Engineer: The target is an archaeal Toprim domain-containing protein, possibly just one domain of it, and the binder is a nanobody.

The target sequence: MTKSKMSSRELERAEYFIKFIDELKIENRDNDLLILVEGKNDILALRLLGFEGPIKPIKGKRLPDLIDEILLEYSRVLILSDWDVEGERLYKKIKFLLESYGIKVEDRYRKEIKSFAKKDVKDVEGLYVYVSGLKSKTRANI

The starting nanobody: QVQLVESGGGLVQAEGSLRLSCLVSGDDIAESNLGWYRQAPGKQREFVARILPTGFILYADSVRGRFTISKDNSKKTLYLQMGSLQPEDTAVYYCRLSSGRSYWGQGTQVTVSS

The predicted pose of the binder on its target:
């Protein structure tokens, strides 16, 4: 890609999304927001982005066992399964189970990430790359 | 401003009973996530019992059948009835209210002598 600088509008949008991610990190650290990701590499990606709160992988456990663990400790959950057909099915399944017990599933963060990044983010590892790229480009414009 | 105050702890003989109370001020508890947790010396805080907003009740395996969680919405009070107490139940017991953020009480000591 040959364009090295963002327009003023692009820069403003990038800074908004970086701030949005920073606010999500605060929710995860301080406000009892459990983040579910598909696998351990996704956990690493979020840690590299600076997420310090509870994160659990969906893969590697029987779904009922995962749900039981969540029910013991958490009241708010963000589901960051992949943004593809299988990831959406997994999201809907886990959301249905958790809400049936009264656990709040925070949909707006998942929706905002998809709306903002559109085709550029398909999974959490891609989110790390995307956000890192935005941070690099905003520094280049300064 | 949400505050939680535990009471009812103390020293009790093994096989004895205690009833813990948690008075919640500054919020309504009818639709809240409410729970009891405990921390023994040198150990991490562990789950004991919970009432979810749907009314679903959960217990840790170690206390199921011996402890009963309940609440009284009009008194804004969460309860933990503890029976058949054993020395391993010795801990500081904390109540927790979760409504987007967790609020914790300061804890009440339960000591079970053998």
């Amino acid at each position: 890609m040959t364009k090295s600088k963002m327009s003023s509008r692009e820069l403003e949008r990038a800074e908004y999304f970086i701030k949005f991610i920073d606010e999500l990190k605060i929710e995860n650290r301080d406000n009892d927001l459990l983040i579910l990701v598909e696998g351990k590499n996704d956990i690493l990606a979020l840690r590299l982005l600076g997420f310090e709160g509870p994160i659990k992988p969906i893969k590697g456990k029987r779904l009922p066992d995962l749900i039981d663990e969540i029910l013991l400790e958490y009241s708010r959950v963000l589901i960051l399964s992949d943004w593809d057909v299988e990831g959406e099915r997994l999201y809907k399944k886990i959301k249905f189970l958790l809400e049936s017990y009264g656990i709040k599933v925070e949909d707006r963060y998942r929706k905002e990430i998809k709306s903002f990044a559109k085709k550029d983010v398909k999974d959490v590892e891609g989110l790390y790359v995307y956000v890192s790229g935005l941070k690099s480009k905003t520094r280049a414009n300064i | 401003q949400v505050q939680l105050v535990e009471s009812g702890g103390g020293l009790v003989q093994a096989e004895g009973s205690l009833r813990l109370s948690c008075l919640v001020s500054g919020d309504d508890i009818a639709e809240s996530n409410l729970g009891w947790y405990r921390q023994a010396p040198g150990k991490q805080r562990e789950f004991v019992a919970r009432i979810l907003p749907t009314g679903f009740i959960l217990y840790a395996d170690s206390v199921r059948g011996r402890f009963t969680i309940s609440k009284d919405n009009s008194k804004k009070t969460l309860y933990l009835q503890m029976g058949s107490l054993q020395p391993e139940d010795t801990a500081v017991y904390y109540c927790r209210l979760s409504s987007g953020r967790s609020y914790w009480g300061q804890g009440t000591q339960v000591t079970v002598s053998s």

Where is the binding site?

Analyst: Numbering sequentially along each chain, with no antibody scheme, it centres on target Ile70 to Arg76, where a helix runs through a loop into a strand. Target Glu27, Asn31 and Asp32 form one flank, and Ser100 to Ile103 the other. All structures and binding changes here are computed, not measured, with outcomes reflecting how a prediction model scores each mutant's interface.

Engineer: The first mutant is Gly100→Tyr in CDR3, where the glycine makes a backbone hydrogen bond to target Arg76. What happens?

Analyst: Predicted affinity rises, and the edit is carried forward. Tyr100 keeps that bond, hydrogen-bonds to target Glu27 and Asn31, and rests against all three residues. Binder Arg96 also gains a salt bridge to target Glu73. A large ring with a polar tip probably reaches surface that glycine leaves unused.

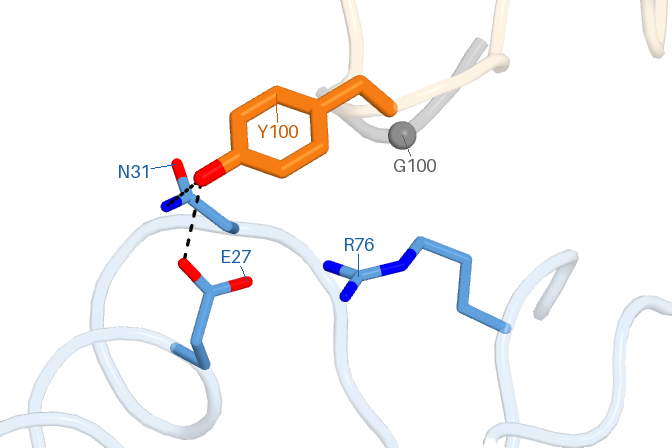
Gly100→Tyr beside target Glu27, Asn31 and Arg76, with the old side chain gray, the new one orange and target residues blue. Each close-up shows one of several predicted models, with close polar atoms joined by dashes; some don't hold up in repeat predictions, and the text doesn't count them.

Engineer: Next come Asn33→His in CDR1 and Ser99→Gly in CDR3. The asparagine lies against target Ser75, while the serine grazes Ser75 and Arg76.

Analyst: The pair is superior by the score, and both edits stay. His33 still touches target Ser75 and adds hydrogen bonds to it and to the Gly102 backbone. Binder Ser98 and Arg101 gain hydrogen bonds to target Ser75 and Asn31, respectively. The richer polar network may explain the gain, though neither edit can be credited alone.

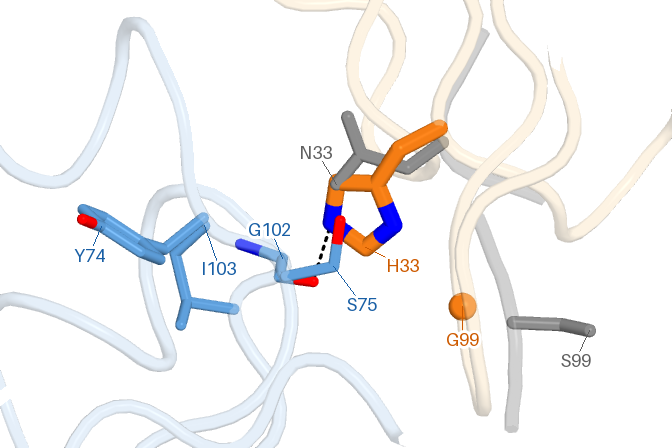
Asn33→His and Ser99→Gly with target Tyr74, Ser75, Gly102 and Ile103.

Engineer: What about Arg96→Leu in CDR3? The arginine forms salt bridges with target Asp32 and Glu73 and hydrogen-bonds to the Glu73 backbone.

Analyst: Predicted affinity falls sharply, so the arginine remains. The mutant cannot be placed reliably on the target. Leucine's side chain has neither charge nor hydrogen-bond donors, which likely makes it a poor partner for this acidic patch.

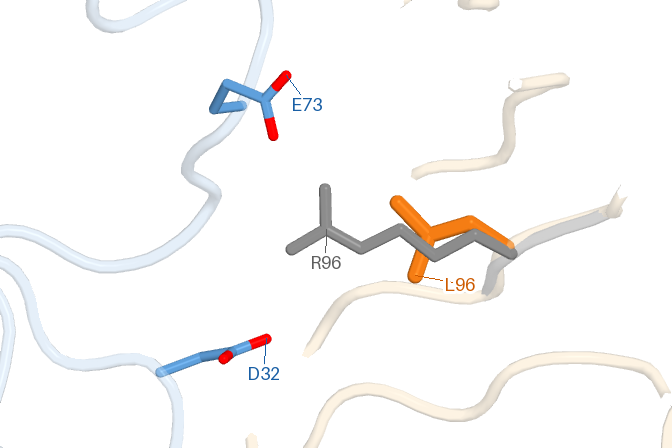
Arg96→Leu laid onto the earlier design's pose, near target Asp32 and Glu73.

Engineer: And Arg101→Asn, also in CDR3? That arginine hydrogen-bonds to target Asn31.

Analyst: This is expected to reduce affinity and is dropped. Asn101 only brushes target Asn31, and binder Tyr100 loses its hydrogen bond and packing there too. The longer arginine may both reach the target and steady its neighbour.

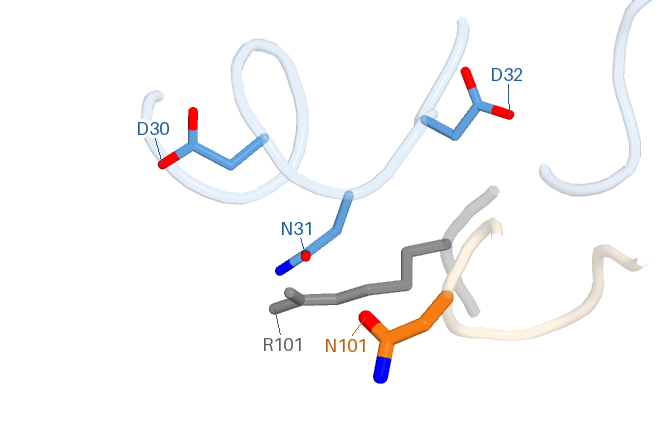
Arg101→Asn with target Asp30, Asn31 and Asp32.

Engineer: In CDR2, Arg50 hydrogen-bonds to target Ser75 and the backbones of Leu71 and Tyr74, and lies against Leu72. How does Arg50→Met fare?

Analyst: It is far inferior by the score to the best design so far, with no dependable binding geometry. Methionine is long and flexible, but its side chain cannot donate hydrogen bonds to backbone carbonyls, probably the main job here.

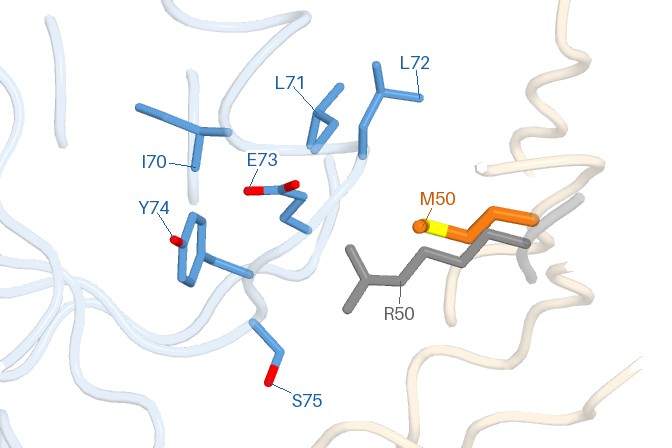
Arg50→Met beside target Ile70 through Ser75.

Engineer: Back in CDR3, Gly99 only skims target Ser75 and Arg76. What does Gly99→Tyr do?

Analyst: Predicted affinity falls, so glycine stays. Tyr99 makes only glancing contact with target Arg76, while binder Tyr100 loses its packing against Glu27 and Asn31 and its hydrogen bond to Asn31. The added bulk seems to disturb a useful neighbour while contributing little.

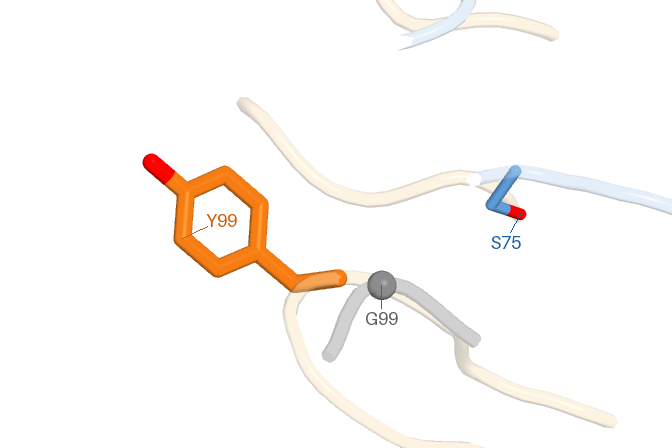
Gly99→Tyr near target Ser75.

Engineer: The next mutant pairs Arg50→Tyr with Leu58→Ala in CDR2. The arginine bonds to target Leu71, Tyr74 and Ser75, and the leucine touches Leu71.

Analyst: Together they are expected to reduce affinity greatly, and neither is kept. No trustworthy pose emerges. A rigid tyrosine probably cannot reproduce arginine's spread of hydrogen bonds, and alanine offers less nonpolar surface, but their effects cannot be separated.

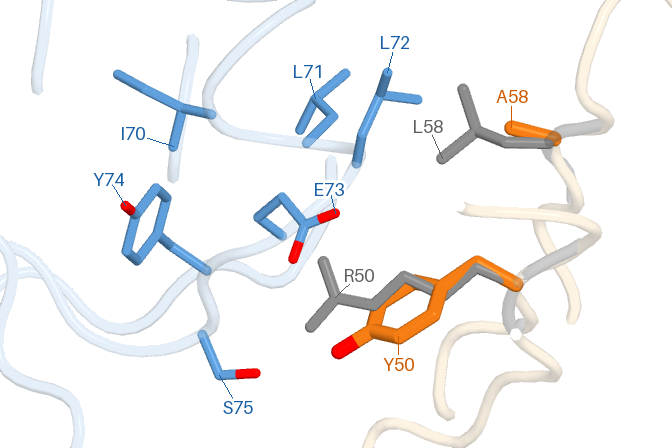
Arg50→Tyr and Leu58→Ala laid onto the earlier design's pose, with target Ile70 through Ser75.

Engineer: What about Leu58→Ile alone, at that contact with target Leu71?

Analyst: Predicted affinity is essentially unchanged, and leucine is retained. Ile58 sits against the same target residue, suggesting that either aliphatic shape serves.

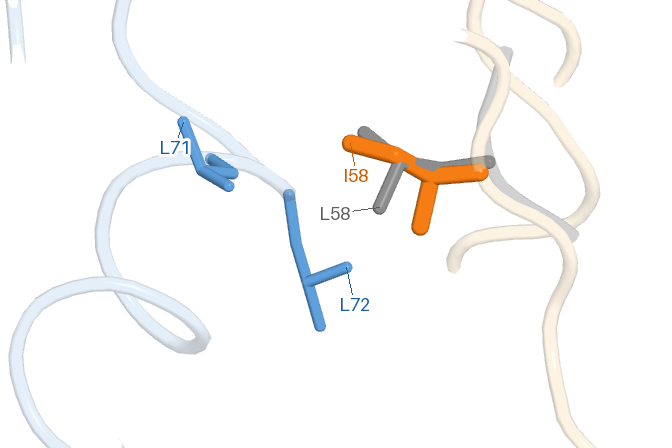
Leu58→Ile with target Leu71 and Leu72.

Engineer: Then Arg50→Pro, replacing the side chain that meets target Leu71, Leu72, Tyr74 and Ser75?

Analyst: By the score, this mutant is far inferior, and it is discarded. Its placement is uncertain. Like methionine and tyrosine, proline lacks the guanidinium group that seems to suit this stretch of backbone, and it may also distort the nanobody's own strand.

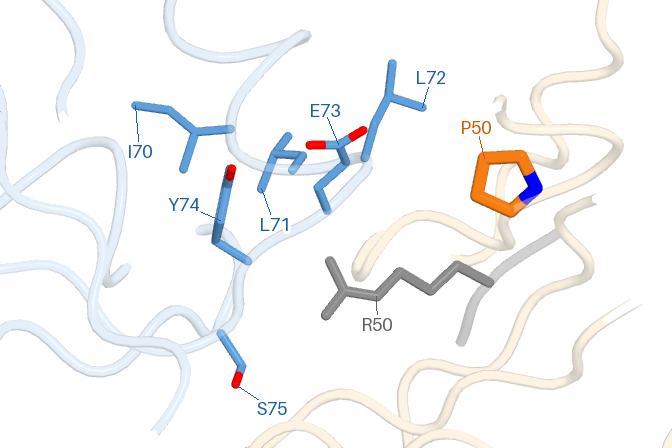
Arg50→Pro beside target Ile70 through Ser75.

Engineer: Now Leu58→Phe with Tyr100→Ile. The leucine contacts target Leu71, and the tyrosine engages Glu27, Asn31 and Arg76.

Analyst: Predicted affinity falls steeply, and both edits are dropped. The pose is too uncertain to read contacts from. Isoleucine lacks tyrosine's ring and hydroxyl, and phenylalanine might crowd the target helix, so either or both could be responsible.

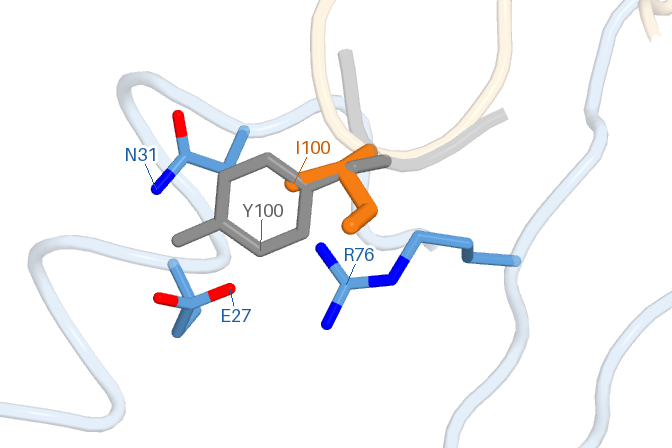
Tyr100→Ile with target Glu27, Asn31 and Arg76.

Engineer: How about Leu52→Tyr with Arg96→Lys? Leu52, in CDR2, rests on target Tyr101, while Arg96 pairs with target Asp32 and Glu73.

Analyst: This combination is expected to reduce affinity severely and is set aside. No reliable complex is predicted. Lysine keeps the charge but may not span both acids as arginine's forked tip does. The bulkier tyrosine could also be at fault, so lysine alone remains untested.

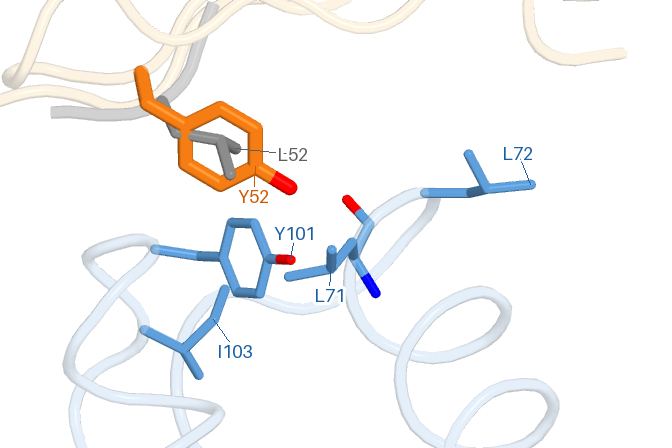
Leu52→Tyr laid onto the earlier design's pose, with target Leu71, Leu72, Tyr101 and Ile103.

Engineer: Binder His33 touches target Ser75 and hydrogen-bonds to it and to the Gly102 backbone. What follows from His33→Ser?

Analyst: The mutant is about level with the best design so far, which keeps histidine. Ser33 retains only the hydrogen bond to target Ser75, and binder Ser98 loses its own bond there. Apparently the imidazole ring is dispensable.

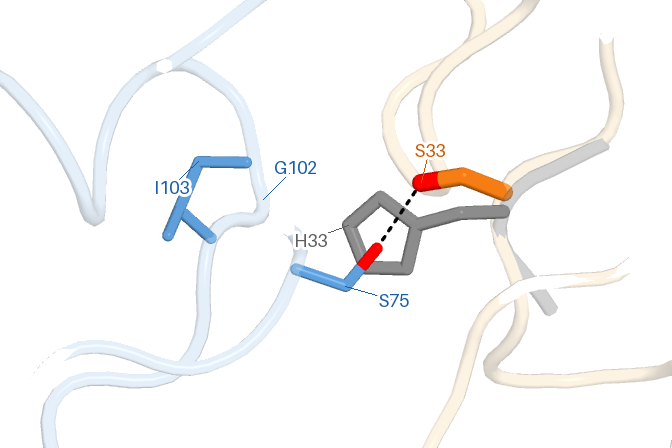
His33→Ser with target Ser75, Gly102 and Ile103.

Engineer: Next is Pro53→Val in CDR2, where the proline scarcely reaches target Gly102.

Analyst: Predicted affinity rises substantially, making this the best design so far. Val53 settles against target Gly102, although binder His33 loses its hydrogen bond to Ser75. Glycine leaves the target backbone accessible, and a small branched side chain may cover it well. Removing proline may also relax the loop, but the contacts alone do not explain so large a gain.

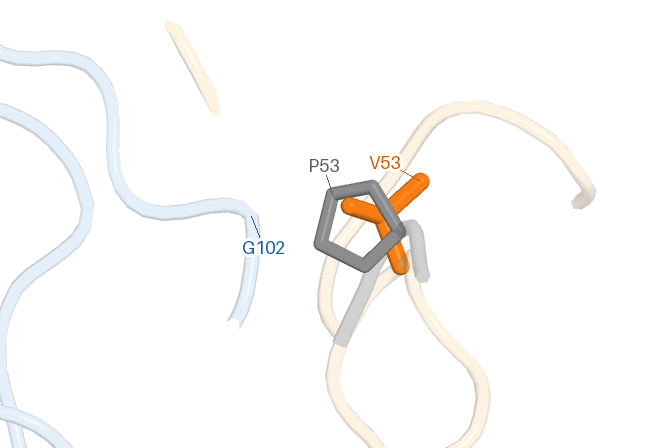
Pro53→Val beside target Gly102.

Engineer: On that background, what of Arg96→Ser with Ser98→Asn in CDR3? The arginine bridges target Asp32 and Glu73, and the serine hydrogen-bonds to Ser75.

Analyst: The pair is far inferior by the score and goes no further. There is no credible pose to inspect. Losing the salt bridges is a plausible cause, consistent with the other mutants lacking Arg96, though Asn98 may contribute.

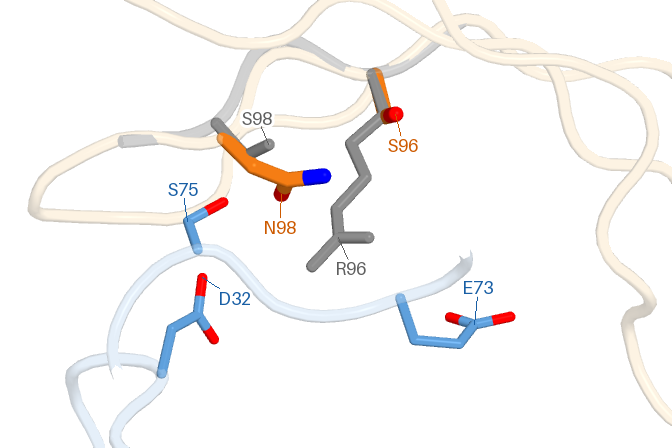
Arg96→Ser and Ser98→Asn laid onto the earlier design's pose, with target Asp32, Glu73 and Ser75.

Engineer: And Gly99→Asn with Ser102→Asp, in the same loop? The glycine grazes target Ser75 and Arg76, while the serine hydrogen-bonds to Asp32 through both backbone and side chain.

Analyst: Predicted affinity falls, so neither is adopted. Asn99 remains peripheral. Asp102 touches target Asp32 without those hydrogen bonds, bringing two negative charges together. Binder His33 gains contact with target Gly102, but Arg50 loses its packing against target Leu72, and Ser98 and Tyr100 lose their bonds to target Ser75 and Asn31, respectively. Repulsion is a likely factor, though a larger residue at binder position 99 may also hurt.

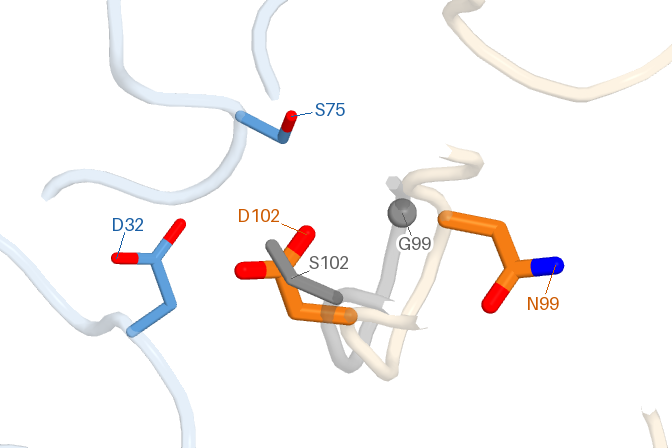
Gly99→Asn and Ser102→Asp with target Asp32 and Ser75.

Engineer: What does Ser32→Asn do in CDR1? That serine has no consistent contact with the target.

Analyst: It is expected to leave affinity about the same, and serine stays. Asn32 finds no lasting partner either, which probably explains the result, even though binder His33 gains contact with target Gly102.

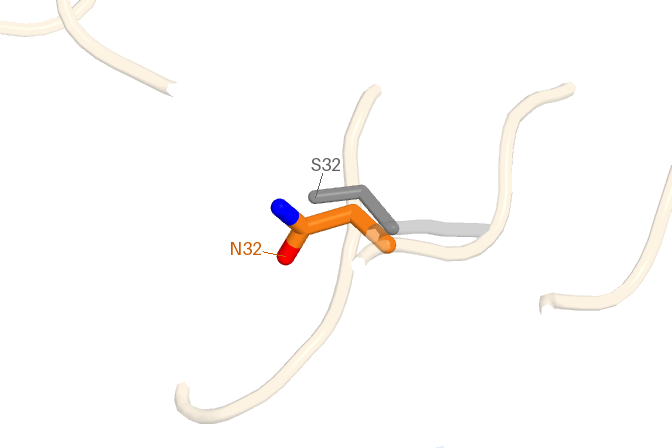
Ser32→Asn, with no target residue close enough to draw.

Engineer: And Gly55→Asp in CDR2, where the glycine has no regular target partner?

Analyst: Predicted affinity holds roughly steady, and the edit is not kept. Asp55 also makes no persistent contact, so its charge presumably matters little there.

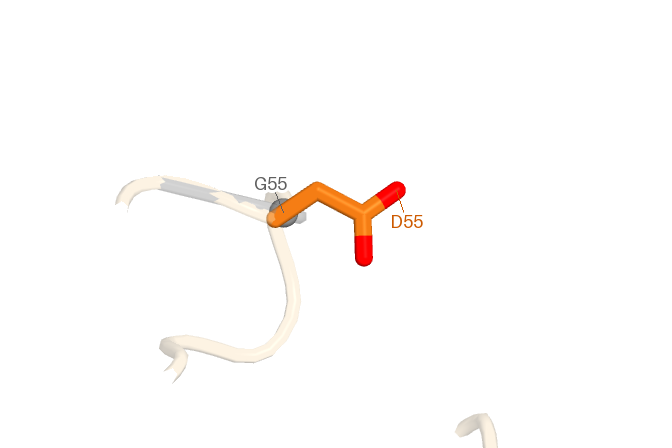
Gly55→Asp, with no target residue near enough to show.

Engineer: Which design is best overall?

Analyst: The one carrying Asn33→His, Pro53→Val, Ser99→Gly and Gly100→Tyr. It is far superior to the start by the score, and its interface is confidently predicted.

Its sequence: QVQLVESGGGLVQAEGSLRLSCLVSGDDIAESHLGWYRQAPGKQREFVARILVTGFILYADSVRGRFTISKDNSKKTLYLQMGSLQPEDTAVYYCRLSGYRSYWGQGTQVTVSS

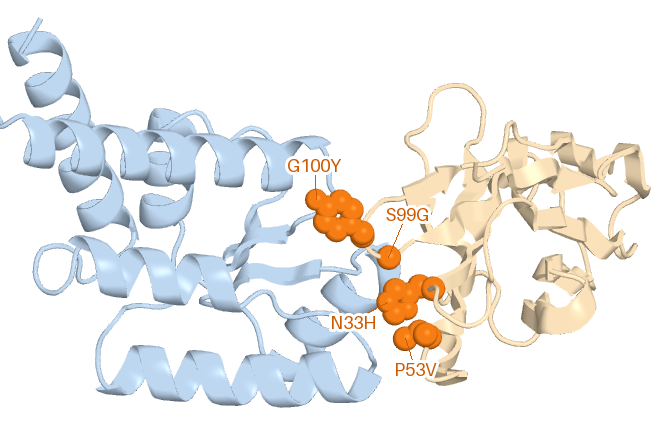
The final complex, with the target pale blue, the binder pale orange and side chains that differ from the start as orange spheres.

Engineer: So what does this target want from a binder?

Analyst: The predictions favor two arginine anchors. Binder Arg50 donates hydrogen bonds to the target backbone at Leu71 and Tyr74, and binder Arg96 pairs with target Asp32 and Glu73.

Around them lies a largely nonpolar surface. Binder Phe47, Leu52 and Leu58 cover target Leu71 and Leu72, while Leu52, Thr54 and Phe56 meet target Tyr101. Binder Tyr37 and Thr54 add hydrogen bonds to the target backbone. Of these positions, only 58 is edited alone, and isoleucine does about as well as leucine.

The clearest predicted gains come at the flanks: valine at binder position 53 against target Gly102, and tyrosine at binder position 100 reaching target Glu27, Asn31 and Arg76. Around that tyrosine, the predictions favor a small residue at 99, arginine at 101 and serine at 102. Binder positions 32, 33 and 55 tolerate the substitutions tried.

They disfavor replacing either anchor, adding bulk at binder position 99 and, less certainly, placing a negative charge beside target Asp32.